The binder covered a largely helical face of the alkaline shock protein from Caloramator, where leucine, valine and methionine side chains lay alongside polar and charged ones. The binder was a nanobody, numbered here sequentially along its chain.

Target sequence: METEINVNEMGQVKIAPEVISLIASMAVSEVQGVSDLTAGFTGDMLEKVGVKSPGKGIKVQLGENEVLIDVYLIVEYGVVIPELAKEVQRKVKLSVETMTGINVTQVNVHIQGVNFQKEVKDDDKLKK

Starting nanobody: EVQLVESGGGLVQAGGSLRLSCVASGITVSKAALAWYRQPPGNERDWVATIVQEHLLYADSVKGRFTVSRDNAKNTLYLQMNSLEPEDTATYYCWDLKHEIWGQGTLVTVSS

In silico complex, binder last:
């Protein structure tokens, strides 16, 4: 009966997971405080067991009434992680829904690490 | 600062055609992820179409009648609307994913 009810309802041929992951990755990379999206260890493990990852650091699962997006990222030093995670969830959901018209059921954010490279050598301005 | 400016709206009879433009500044249209939305009077904004890289997506209600294209030299996104129906009456907006920015909108009125 369902599903697939009728394929038109799902729009399956028009909204491939790869397009969703592309949109999500673009959205995440614009959130302040996100240093990188990383396939990291998790992405590599999934490919080894035969699960294809459609994009760097993004996993998309399309079910009958579910669109689940998992985001794996590295954050910049000093961010307020809970607030950054909320912003990532918001941005991904908004961008995917606005760009595709589908409803995103859940966005899970996985912080894989922190980028400390910012140690600057700005040196100081001061010396003066 | 990113700006999107829509134009090309107007009054047209049912069955007619219009081409809307969204001129962008502060972003490069050829690399952007952009969408067209429309807001019928008194209603919420509805998704119309999207272009991301080489992928084009259309809402079922406009498929076959509307076409999205870009002119990279003019940094402009287009929405070609053919076979217009009164139900297509709305303010049309373009939207940029990266900056979450809407344009000001251009009104399309389709008379019967």
């Amino acid at each position: 009966m369902e599903t697939e009810i009728n394929v038109n309802e799902m729009g399956q041929v028009k909204i491939a997971p790869e397009v969703i992951s592309l949109i999500a990755s673009m959205a995440v990379s614009e959130v302040q405080g996100v240093s990188d999206l990383t396939a990291g260890f998790t992405g590599d493990m999934l490919e080894k067991v035969g699960v294809k990852s459609p994009g760097k650091g993004i996993k998309v699962q399309l079910g009958e009434n579910e669109v689940l997006i998992d985001v794996y990222l590295i954050v910049e030093y000093g961010v307020v992680i809970p607030e950054l995670a909320k912003e990532v969830q918001r941005k991904v959901k908004l961008s995917v829904e606005t760009m595709t018209g589908i409803n995103v059921t859940q966005v899970n954010v996985h912080i894989q690490g922190v980028n400390f490279q910012k140690e600057v050598k700005d040196d100081d301005k001061l010396k003066k | 600062e990113v700006q999107l400016v829509e134009s090309g709206g107007g009054l047209v009879q049912a069955g007619g055609s219009l081409r809307l433009s969204c001129v962008a500044s502060g972003i490069t249209v050829s690399k952007a992820a952009l969408a067209w939305y429309r807001q019928p009077p008194g209603n919420e904004r509805d998704w119309v179409a999207t272009i991301v890289q080489e992928h084009l997506l259309y809402a079922d209600s406009v498929k076959g009648r509307f076409t999205v294209s870009r002119d990279n030299a003019k940094n402009t996104l287009y929405l070609q609307m053919n076979s217009l129906e009164p139900e297509d009456t709305a303010t049309y907006y373009c939207w940029d994913l990266k900056h979450e920015i809407w344009g000001q909108g251009t009104l399309v009125t389709v008379s019967s």

All structures and binding changes were computed with a predictive model, and none was measured in the lab. Each mutant was made from, and compared with, the best design so far, called the working design.

## Mutant 1: V52P

V52, in the binder's CDR2, rested against target L22 and I23. Proline here was predicted to weaken binding greatly, and no reliable complex emerged. Proline restricts the backbone and lacks an amide hydrogen, so it may have distorted the loop.

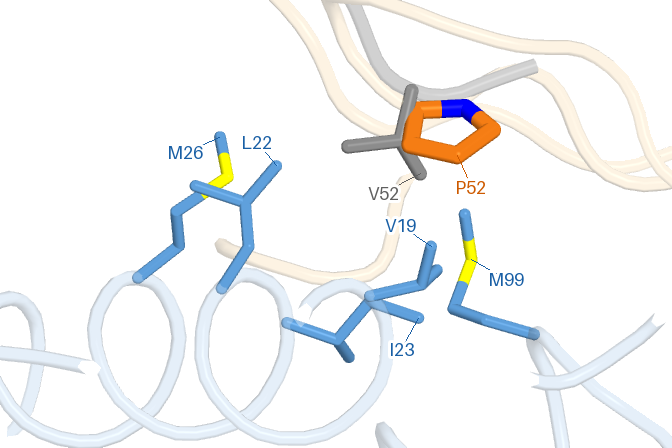
V52P overlaid on the earlier pose, with the old side chain gray, the new one orange and target residues, including L22 and I23, blue. These views use one predicted model apiece and draw its polar contacts as dashes; the text follows the consensus of the predictions, so the two can differ.

## Mutant 2: H55F, K98H and H99Q

Binder H55 touched target V19, while H99 had no consistent partner. Binder K98 lay against target E30 and hydrogen-bonded through its backbone to K91. Together, the edits were predicted to improve binding, and all three entered the working design.

F55 reached target L22 as well as V19, H98 kept the lysine's contacts and added a hydrogen bond to E30, and Q99 stayed unengaged. Phenylalanine plausibly suited the nonpolar patch, but no edit could be credited alone.

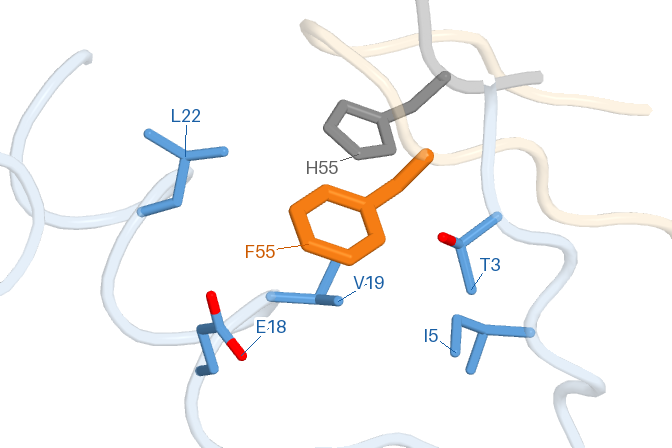
H55F with target E18, V19 and L22.

## Mutant 3: L34V

L34, in the binder's CDR1, only grazed target M99. Predicted affinity was higher with valine, which was carried forward. V34 made the same marginal contact, so the interface did not explain the gain. This position usually faces the nanobody's core, where a smaller side chain might have adjusted its neighbors.

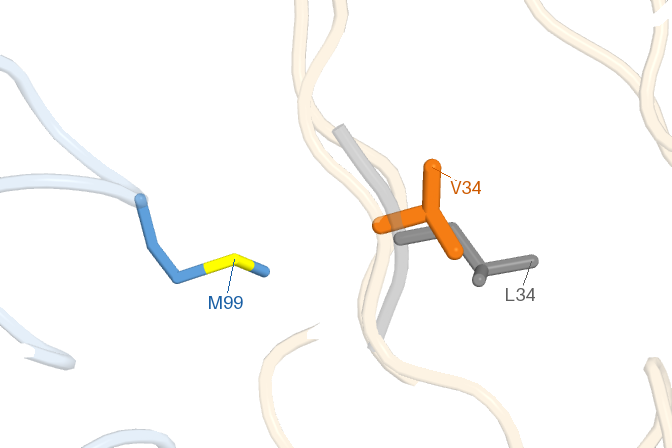
L34V with target M99.

## Mutant 4: L97R

L97, in the binder's CDR3, nestled among target M26, S95 and M99, with its backbone hydrogen-bonded to K91. Arginine was predicted to impair binding severely, leaving the binder's placement uncertain. A long, charged side chain was probably hard to bury between methionines.

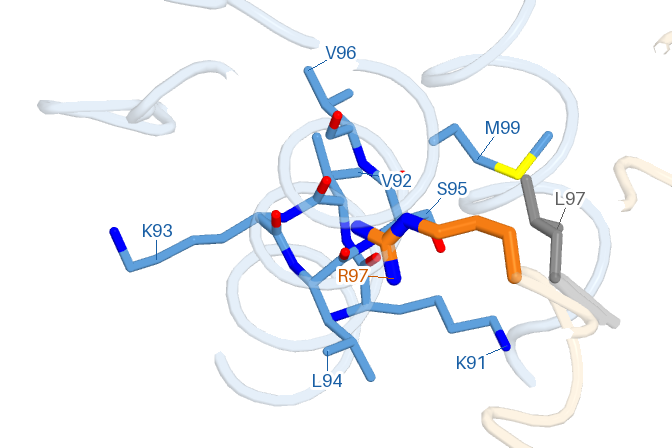
L97R overlaid on the earlier pose, with target K91, S95 and M99.

## Mutant 5: H98K

Binder H98 hydrogen-bonded to target E30 and, through its backbone, to K91. Restoring the original lysine was predicted to strengthen binding, and this mutant became the working design.

K98 lost the hydrogen bond to E30 but still lay against it and kept the backbone bond, while binder W47 gained contact with target G101. Lysine's positive charge may have complemented the glutamate better. The earlier triple edit therefore probably owed its gain to H55F, H99Q or both.

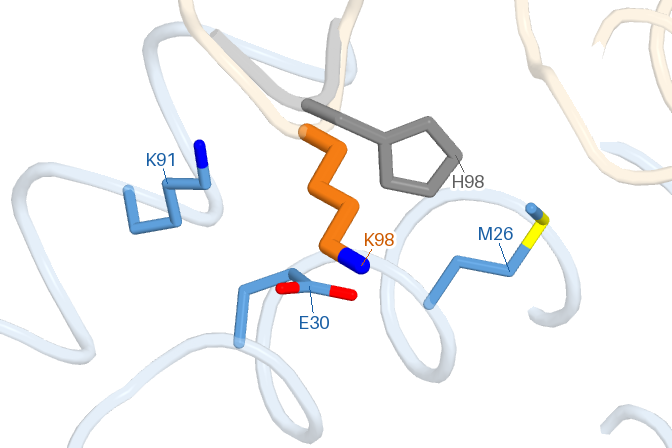
H98K with target M26, E30 and K91.

## Mutant 6: K98L

Leucine replaced the same binder lysine, which met target E30 and K91. Predicted affinity was lower, so lysine stayed. L98 still touched E30, but the backbone bond to K91 disappeared, and binder A33 and V52 lost touch with target M99 and M26, respectively. A nonpolar residue at this charged edge may have loosened the wider fit.

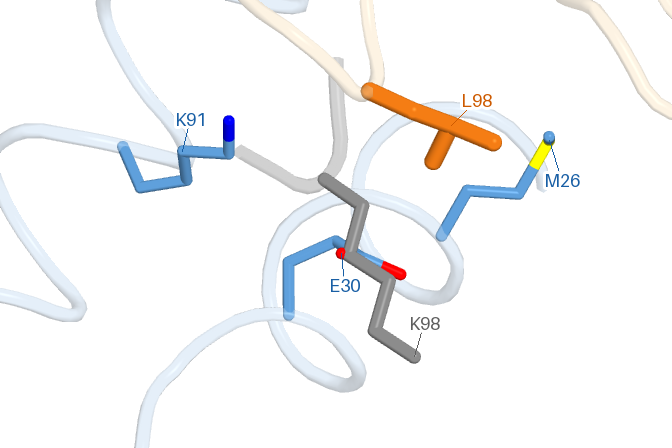
K98L with target M26, E30 and K91.

## Mutant 7: W95F

Binder W95 spread across target L94, T98 and M99. The phenylalanine mutant underperformed badly in silico and could not be placed with confidence. Although still aromatic, its smaller ring probably could not cover the same stretch of helix.

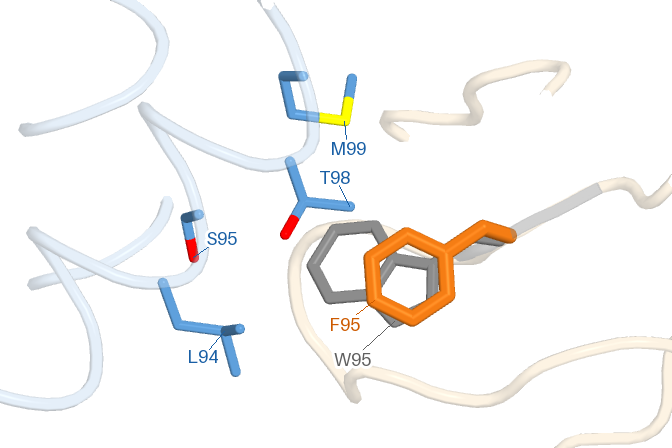
W95F overlaid on the earlier pose, with target L94, T98 and M99.

## Mutant 8: A33R

The methyl group of binder A33 sat against target M26 and M99. Arginine was predicted to diminish binding sharply, with no dependable bound structure. It likely brought too much bulk and charge into a tight, nonpolar space.

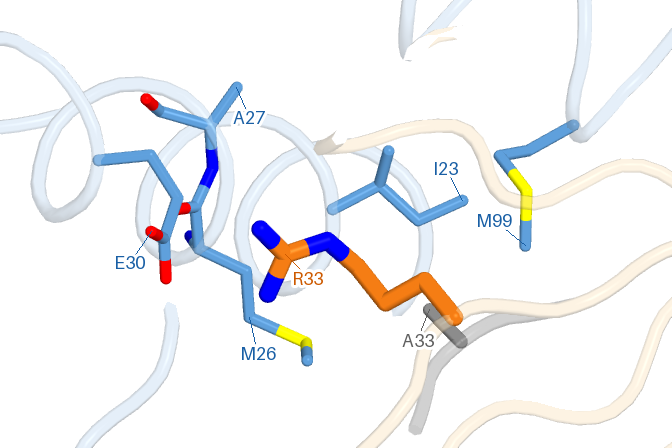
A33R overlaid on the earlier pose, with target M26, E30 and M99.

## Mutant 9: A35V, T50I and V52T

Binder A35 and T50 both touched target M99, and T50 also hydrogen-bonded to its backbone. Binder V52 met target L22, I23 and M26. Predicted affinity was far lower for the combination, and its binding geometry was unresolved. Crowding at 35, loss of the hydroxyl at 50 or added polarity at 52 could each have contributed.

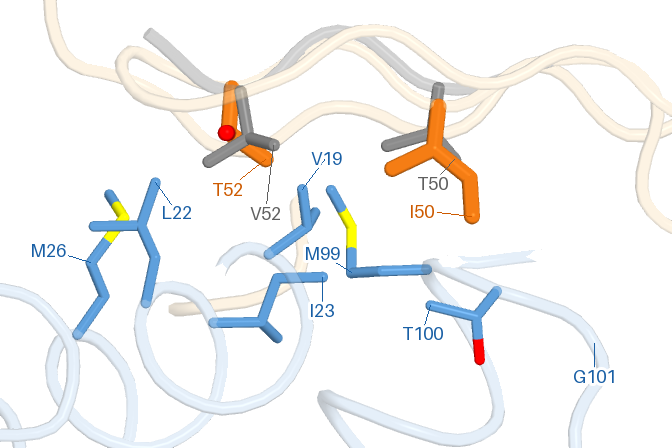
V52T and T50I overlaid on the earlier pose, with target L22, I23, M26 and M99.

## Mutant 10: T50I, I51P and F55Y

In the binder's CDR2, T50 bonded to the backbone of target M99, I51 brushed that residue, and F55 covered target V19 and L22. These edits were predicted to weaken binding greatly, and no trustworthy complex resulted. T50I again removed a hydrogen-bonding group, but its effect could not be separated from those of the proline or the tyrosine hydroxyl.

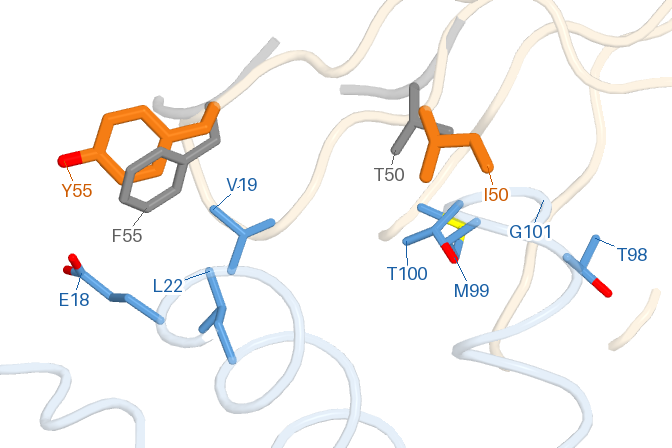
F55Y and T50I overlaid on the earlier pose, with target V19, L22 and M99.

## Mutant 11: I51L

Binder I51, which scarcely reached target M99, was exchanged for its isomer leucine. The mutant underperformed in silico. L51 was just as peripheral, so contacts offered no explanation. Isoleucine's beta-branched shape may have better supported the strand carrying binder T50 and V52.

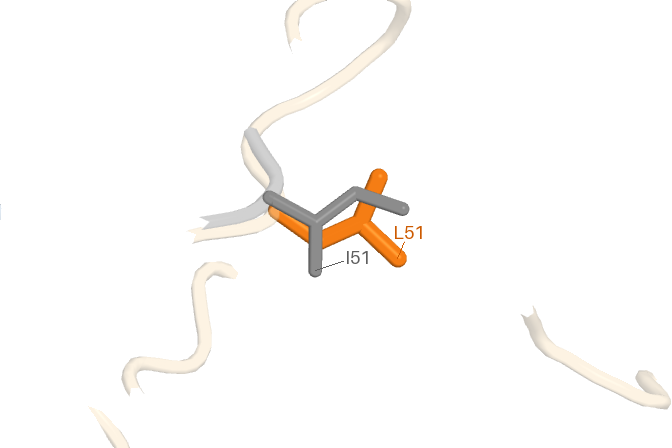
I51L, with no target residue close enough to draw.

## Mutant 12: L57F

Binder L57 leaned on target I15 and V19. Phenylalanine was predicted to impair binding severely. The binder shifted, F57 met target L46 and V51 instead, and binder W47 lost its hydrogen bond to M99 and its packing against M99 and T100. The rigid ring presumably fitted poorly in the original site.

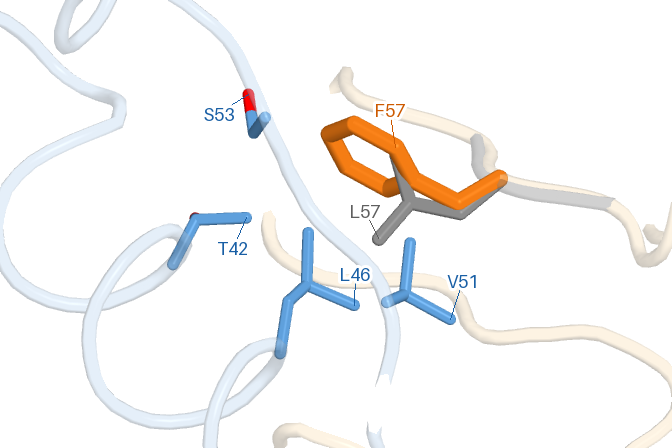
L57F with target L46 and V51, the old binder overlaid on the new pose.

## Mutant 13: V34Y

Binder V34 made only glancing contact with target M99. With tyrosine, predicted affinity was much lower. Y34 found no stable partner, the binder moved, and its A35 and W47 parted from M99. Valine had outperformed leucine here, so both results suggested that this position favored a compact side chain.

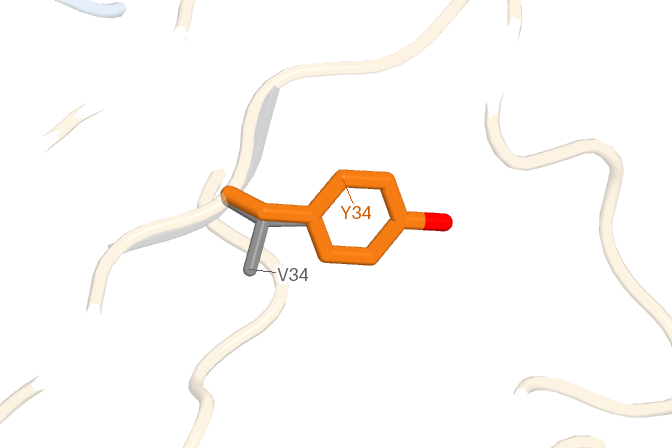
V34Y, the old binder overlaid on the new pose, with no target residue in range.

## Mutant 14: A35L

Binder A35 lay directly against target M99. Leucine was predicted to diminish binding markedly, and the model found no convincing arrangement. The larger side chain probably took up room that the methionine needed.

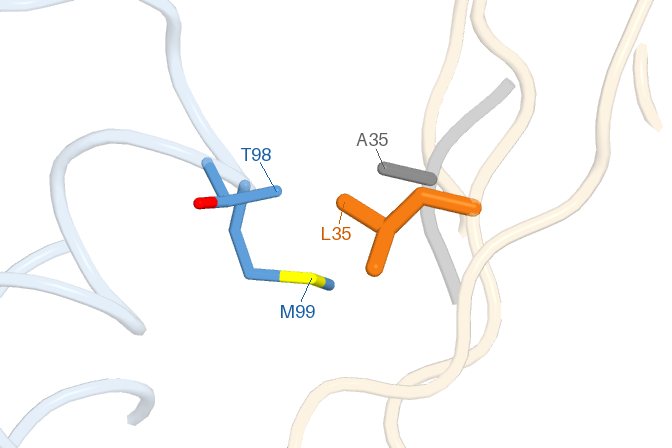
A35L overlaid on the earlier pose, with target T98 and M99.

## Mutant 15: K31Y

K31, in the binder's CDR1, only skimmed target M26. The tyrosine mutant underperformed by a wide margin in silico, and its placement was unreliable. So faint a contact did not account for the loss, though a change in loop shape was possible.

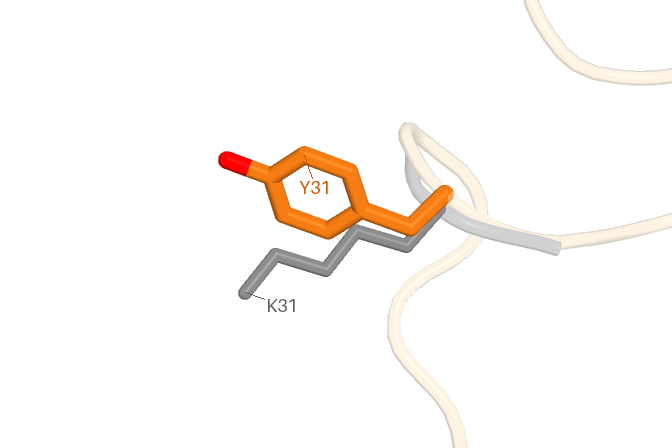
K31Y overlaid on the earlier pose, with no target residue near enough to show.

## Mutant 16: A35G

Glycine removed the methyl group with which binder A35 touched target M99. The edit was predicted to weaken binding greatly. G35 made no lasting contact and the binder shifted: its F55 gained target E18, but W47 lost its hydrogen bond to M99 and V52 left M26. Taken with A35L, this suggested a space sized for alanine, although glycine's flexibility may also have mattered.

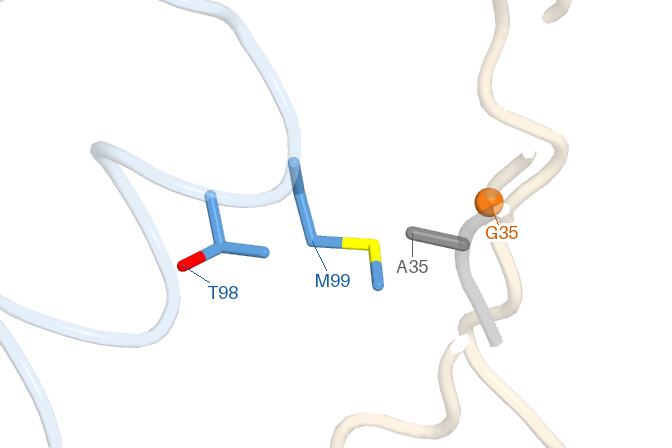
A35G with target T98 and M99.

## The final design and its lessons

Mutant 5 was the best overall. It differed from the start by L34V, H55F and H99Q, and its predicted affinity was far higher, with a confidently modelled interface.

Final nanobody: EVQLVESGGGLVQAGGSLRLSCVASGITVSKAAVAWYRQPPGNERDWVATIVQEFLLYADSVKGRFTVSRDNAKNTLYLQMNSLEPEDTATYYCWDLKQEIWGQGTLVTVSS

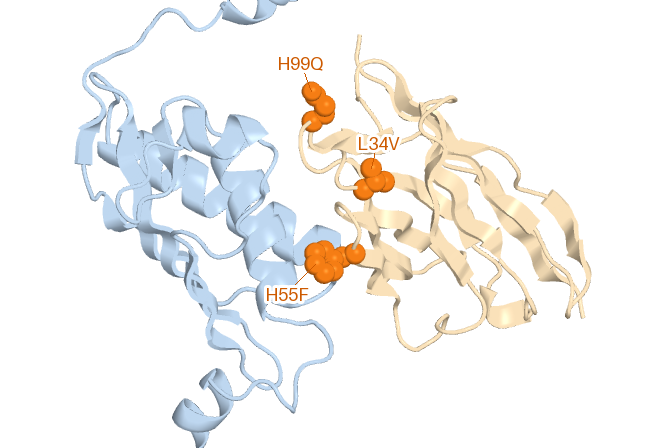
The final complex, with the target pale blue, the binder pale orange and the side chains changed by L34V, H55F and H99Q as orange spheres.

The predictions favored a snug, uncharged enclosure for target M99, built from the binder's small A33 and A35, broad W95 and aliphatic L97. Binder Y37 hydrogen-bonded to the target backbone at T98, and W47 and T50 did so at M99, though none was tested alone.

The target's nonpolar patch from I15 to M26 was best matched by binder V52, F55 and L57. At the charged edge, the predictions preferred binder K98 beside target E30, while the unedited binder E100 formed salt bridges with target R90 and K91. Behind the interface, they favored beta-branched V34 and I51 in the binder.

They disfavored arginine among the target's methionines, proline in CDR2, aromatic bulk at binder positions 31, 34 or 57, a smaller ring at 95, and either growing or shrinking A35.